Side-chain replacements in a minibinder against an archaeal SUI1 homolog

The target was the protein translation factor SUI1 homolog from Cenarchaeum symbiosum: MAVICNTCGLPEDLCACGDLAKDSTKIIIRLETRRFKKKGTMIEGLDPKLNNLENVAKELKNKYACGGTAKEGYVFLQGDHRDTIKDTLVGLGFPESSIELH

The starting design was a minibinder of 94 residues: GSNDDDDSAENREKKRLFELNKRWLLDMGSELLRVITTAITTAASTATIEELIADFDDYKEFAKDMLEISINNGFDYNPEVDNLIDEIEALLFG

Structure prediction before any mutation:
């Protein structure tokens, strides 16, 4: 089943909005507890077609002096950065309205 | 120009975060070493070992990131992380 793009109204297979706008996706920020009760910050909803996820992760890792991974659709960072990461993402060009802290 | 105060405060906070994240990494590495040692000596299931290897792969990526950050910012990198990685690799792959 094709997902319809809210911005242009076309099926996702035919949609070109992915190349044009970062604000078409919901970005979820949540705390994730990894093994050994180690906490990290998950940033989900980052479409790799819309964003260079490695570059986003690189900027965040440098900002927070932490390790992290960039995978298809998400960035994970060592530590709990929820207090400031929304503002950091806004500074990287993500609309505040697209970002949800959980 | 003389903007050292703002840069110094920001760099000091980044260094503080870096030290916290080094502690995070050391704690995780120590716990991984202990749990992997136990899993091997008790002949844990293949699925358990594969999960621990995946966690160890993530750990190694975090360590590489922290080394890169230390180089880019002039922070001290703790070689204890490398020692933990070497010990875990010896246990797993031998």
């Amino acid at each position: 089943m094709a997902v319809i793009c809210n911005t242009c109204g076309l099926p996702e297979d035919l949609c070109a909005c992915g190349d044009l706008a970062k604000d078409s996706t919901k970005i979820i920020i949540r705390l994730e507890t990894r093994r050994f009760k180690k906490k990290g910050t998950m940033i989900e909803g980052l479409d790799p077609k819309l964003n260079n996820l490695e570059n986003v992760a690189k900027e965040l890792k440098n900002k927070y002096a932490c390790g992290g991974t960039a995978k298809e659709g998400y960035v994970f960072l060592q530590g709990d950065h929820r207090d400031t990461i929304k503002d950091t993402l806004v500074g990287l060009g993500f609309p505040e309205s697209s970002i949800e802290l959980h | 120009g003389s903007n050292d105060d703002d840069d110094s405060a920001e760099n000091r906070e980044k260094k503080r975060l870096f030290e916290l994240n080094k502690r995070w990494l050391l704690d995780m590495g120590s716990e991984l070493l202990r749990v992997i040692t136990t899993a091997i000596t008790t002949a844990a299931s293949t699925a358990t070992i594969e999960e621990l290897i995946a966690d160890f792969d993530d750990y190694k990526e975090f360590a590489k990131d922290m080394l890169e950050i230390s180089i880019n910012n002039g922070f001290d990198y703790n070689p204890e992380v490398d020692n933990l990685i070497d010990e875990i690799e010896a246990l797993l792959f031998g």

The site on the target had two main parts. One ran from R34 to K39, where positively charged side chains flanked the aromatic F36. The other ran from a helix at K61 to Y64, through a loop of small residues, A65, C66 and G67, into strands carrying G68, T69, F76 and Q78. The binder faced this surface with its first two helices. All structures and binding effects described here were computed, and none was measured.

The first design replaced W with Q at binder position 24, and was predicted to bind about as well as the start. In the first helix, the tryptophan had rested against target K38 and Q78 and hydrogen-bonded to the backbone of K39. Glutamine, which can also donate a hydrogen bond, kept that link and made another to Q78, perhaps offsetting the loss of the ring. The start remained the running best.

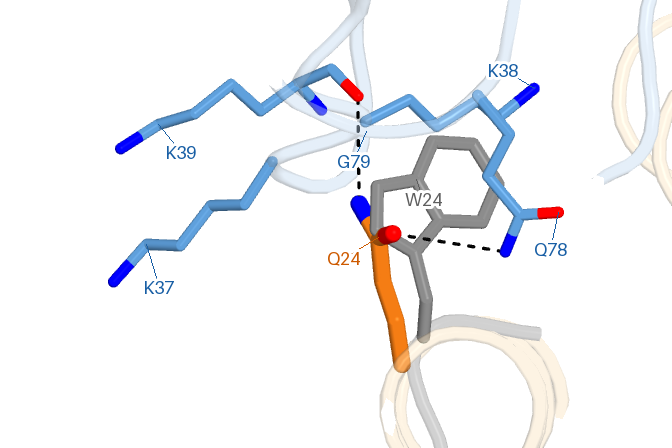
W to Q at binder position 24, with the old side chain in gray, the new one in orange and target residues, including K38, K39 and Q78, in blue. Dashes in these pictures mark polar contacts in a single prediction; the text goes by what most predictions agree on, which may be fewer bonds.

A shorter, acidic replacement, W to D at position 24, was predicted to be harmless too, and was not kept. Aspartate only grazed target Q78 and lost the bond to K39. Elsewhere, binder D55 and D58 formed salt bridges with target K38, which may have compensated. Neither the ring nor its hydrogen bond seemed essential.

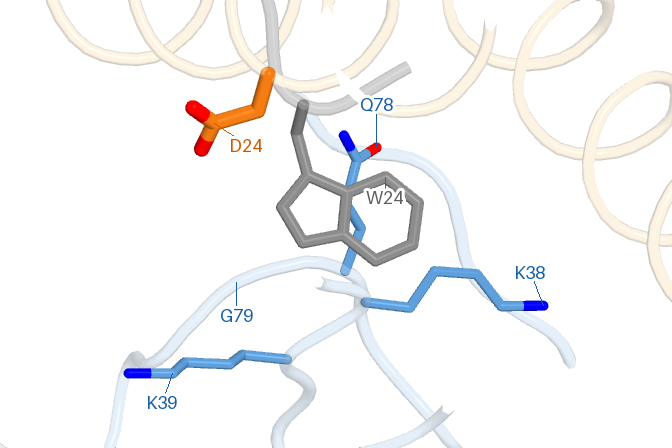
W to D at position 24, beside target K38, K39 and Q78.

Changing F to Q at position 62 was predicted to diminish binding. From the second helix, phenylalanine had covered target G67, G68, F76 and Q78, whereas glutamine hardly reached Q78. Binder K14, F18 and N21 also lost contacts. Glycines leave the backbone exposed, so this patch probably suited a broad, flat ring better than a flexible polar chain. Phenylalanine stayed.

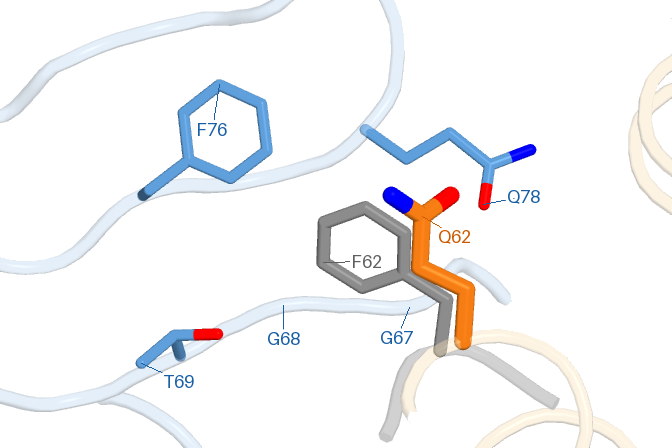
F to Q at position 62, with target G67, G68, F76 and Q78.

With E to R at position 13, the next design was predicted to bind slightly better. Glutamate, in the first helix, had made no lasting contact with the target. Arginine reached the backbone of target K63 with a hydrogen bond, but also brought its positive charge near that lysine, which may explain why the gain was small. This design became the running best, and R13 was carried forward.

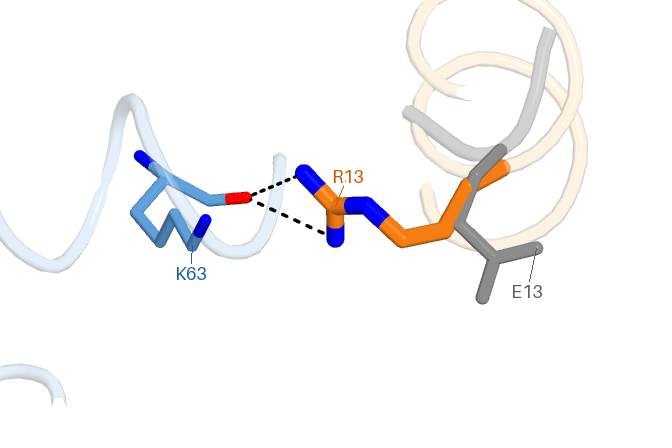
E to R at position 13, next to target K63.

Next came N to Q at position 21, E to D at position 31 and V to A at position 81, together predicted to be very harmful. The binder could not be placed on the target with confidence, so its new contacts were unknown. Previously, N21 in the first helix had hydrogen-bonded to the backbone of target Y64 and A65, and E31 had leaned on target F36. V81, in the third helix, had no regular target partner. Backbone hydrogen bonds depend on precise reach, which made the longer glutamine a suspect, but its effect was not isolated. The design was dropped.

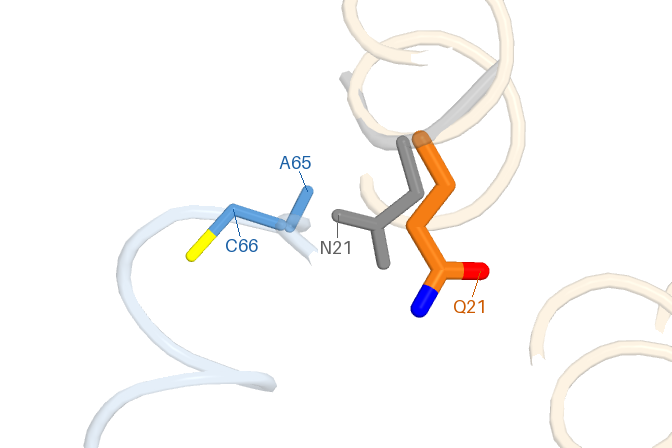
N to Q at position 21 near target A65 and C66, with the old binder laid onto the new pose.

Another design combined D to W at position 27, L to W at position 32 and L to D at position 52. It was predicted to bind far worse than the running best, and gave no reliable arrangement of the complex. Binder D27 had formed a salt bridge with target K38, L32 had sat against target F36, and L52, in the second helix, had brushed target R35. Losing the charge pair, adding bulky rings or putting a charge in place of leucine could each have contributed. None was retained.

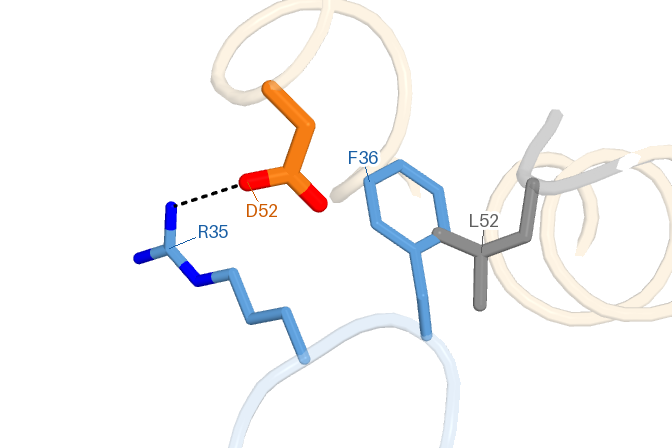
L to D at position 52 near target R35 and F36, with the old binder superimposed on the new pose.

The combination of R to D at position 13, D to V at position 27 and I to Y at position 69 was predicted to diminish binding sharply, and left the binder's placement uncertain. It removed the arginine that had reached target K63 and the acid paired with target K38. In the second helix, I69 had fitted against target A65 and C66, where tyrosine may have been too large. These effects could not be separated, and the running best stood.

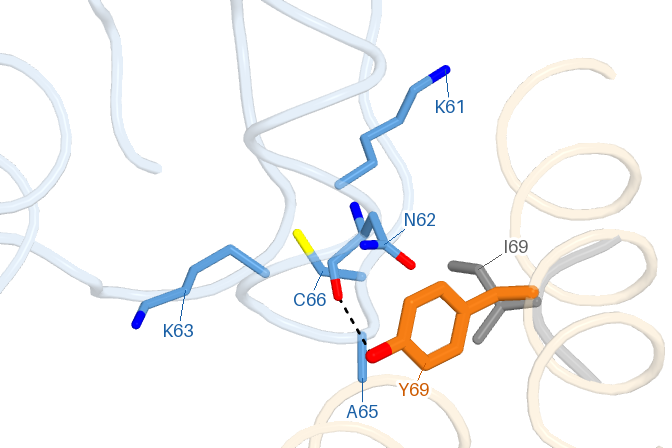
I to Y at position 69, with target K61, N62, A65 and C66.

A design with N to Q at position 21, D to Q at position 27 and L to I at position 32 was predicted to bind worse. Binder Q21 still touched target C66, but bonded to the backbone of Q78 in place of Y64 and A65. The neutral Q27 lost the salt bridge to target K38, while I32 maintained the contact with target F36. Binder R13 also let go of target K63. The lost polar links offered a plausible explanation, though no single replacement could be blamed. The design was set aside, but it showed that glutamine at position 21 could be accommodated in a modelled complex.

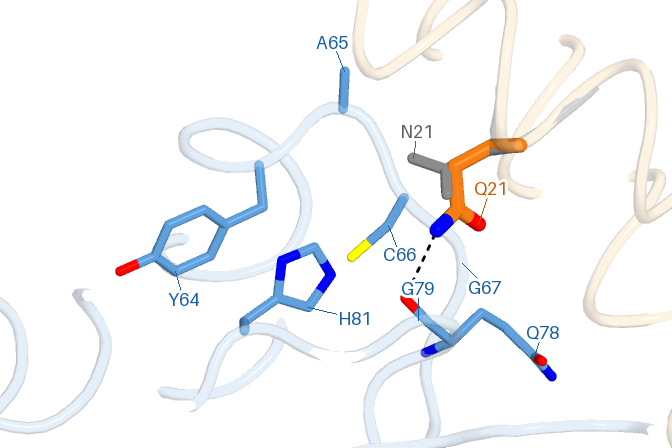
N to Q at position 21, among target Y64, A65, C66 and Q78.

W to Q at position 24 was then tried again, now alongside R13, and was predicted to leave binding about the same. Glutamine gave up the contact with target K38 but preserved the hydrogen bond to the K39 backbone and lay against Q78. This agreed with the earlier tolerance at that position, and the running best kept its tryptophan.

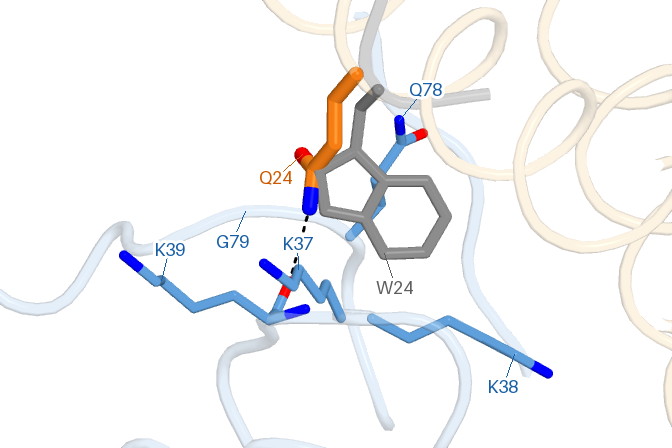
W to Q at position 24, shown with target K38, K39 and Q78.

M to F at position 28 was predicted to boost binding. From the first helix, methionine had contacted only target K38, while phenylalanine reached R35 and F36 as well. Arginine and lysine have long hydrocarbon stems beneath their charged tips, and together with F36 these probably offered a good nonpolar surface for a ring. F28 joined R13 in the running best.

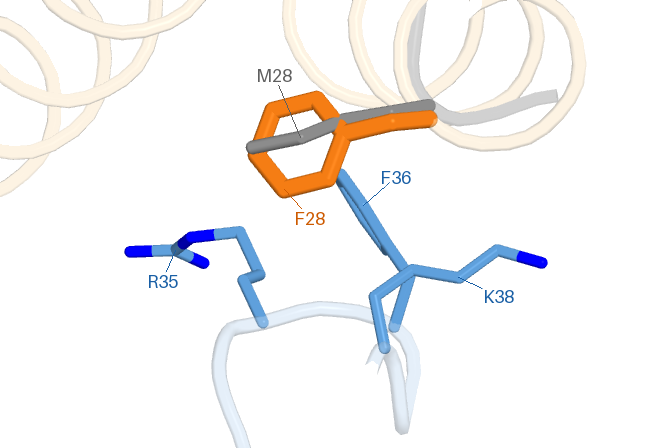
M to F at position 28, beside target R35, F36 and K38.

The following design made three replacements, F to Y at position 18, F to W at position 62 and N to D at position 78, and the set was predicted to be helpful. Binder W62 still covered target G67, G68 and F76, and it traded the contact with Q78 for a hydrogen bond to T69, something a phenylalanine ring has no polar group to make. Neighboring binder E61 also gained a hydrogen bond to T69. Binder position 18 only skimmed target A65 before and after, and position 78, in a loop, had no persistent target contact. The contacts pointed toward position 62, although its contribution was not tested alone. All three replacements entered the running best.

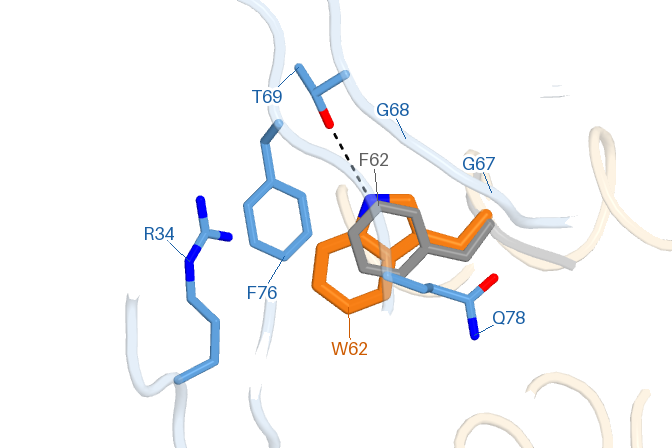
F to W at position 62, with target G67, G68, T69 and F76.

A single replacement, L to Y at position 25, was predicted to be very harmful. Both side chains, in the first helix, made only glancing contact with target Q78. Elsewhere, binder E61 lost its hold on target T69 and D27 no longer rested against target K38, while Y18 settled onto target A65. The contacts at position 25 did not explain so large an effect, though tyrosine might have disturbed how the binder's helices fitted together. Leucine stayed.

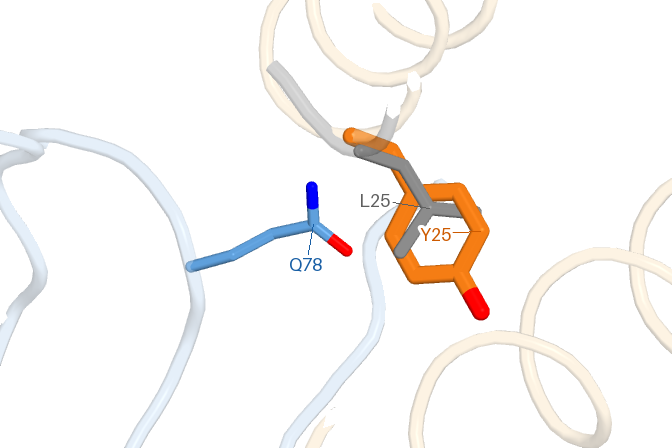
L to Y at position 25, near target Q78.

Changing S to N at position 2, E to L at position 31 and D to E at position 58 was predicted to make little difference to binding. Position 2, in a loop, did not engage the target either way. Leucine at position 31 met target F36 as glutamate had, suggesting that this contact did not need a charge. In the second helix, E58 kept the salt bridge to target R34 and gained a hydrogen bond to T69, but binder E61 lost its own bond to that threonine. The exchanges may have cancelled out, and the running best was unchanged.

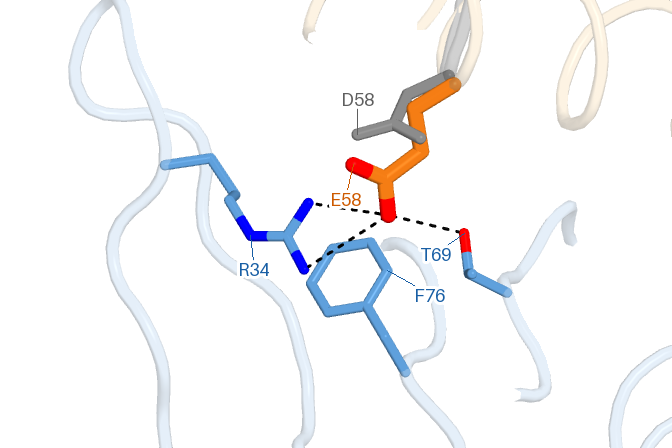
D to E at position 58, with target R34, T69 and F76.

With N to L at position 21, W to H at position 24 and D to Y at position 65, the binder was predicted to bind far worse, and no dependable complex emerged. Leucine's side chain could not supply the hydrogen bonds that N21 had made to target Y64 and A65. In the second helix, D65 had paired with target K61 and bonded to the backbone of G68, a role that seemed ill suited to a bulky, uncharged tyrosine. Since position 24 had tolerated other residues, positions 21 and 65 were the likelier causes. The design was not kept.

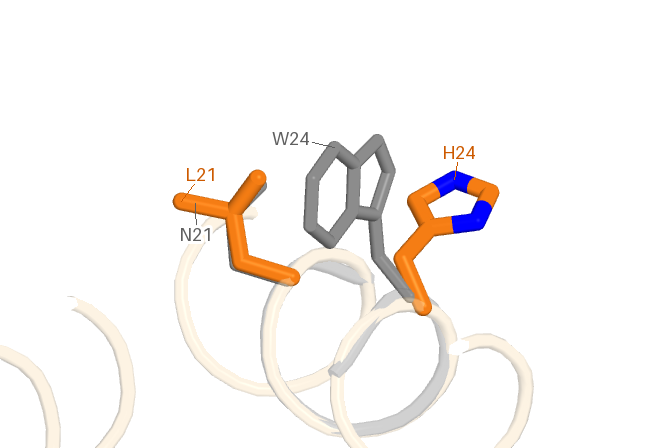
W to H at position 24 and N to L at position 21, with the old binder laid onto the new pose.

The best design overall carried R13, Y18, F28, W62 and D78, and was predicted to bind far better than the start: GSNDDDDSAENRRKKRLYELNKRWLLDFGSELLRVITTAITTAASTATIEELIADFDDYKEWAKDMLEISINNGFDYDPEVDNLIDEIEALLFG

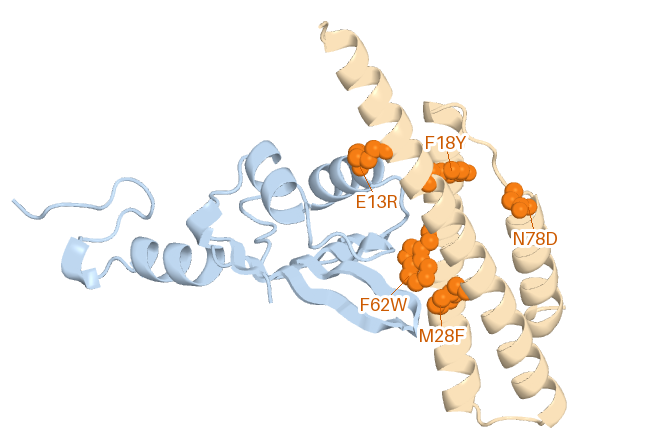
The final complex, with the target in pale blue, the binder in pale orange and the side chains that differ from the start as orange spheres.

For this target, the predictions favored an aromatic ring on each part of the site: phenylalanine at binder position 28 against target R35, F36 and K38, and a ring at position 62 over target G67, G68 and F76. In the best design that second ring was tryptophan, which also bonded to target T69. Around the rings, aliphatic side chains at binder positions 32 and 35 met target F36, and those at 66 and 69 met the loop around target C66. Acids at binder positions 27, 55, 58 and 65 paired with target K38, R35, R34 and K61, respectively, and arginine at position 13 gave a slight predicted benefit.

The predictions also favored keeping binder N21, with its hydrogen bonds to the target backbone, along with D27 and D65, although that evidence came only from combined replacements. Position 24 was permissive, and positions 31 and 58 accepted leucine and glutamate together. The clearest things to avoid were glutamine in place of the ring at position 62 and tyrosine in place of leucine at position 25, even though that leucine scarcely met the target.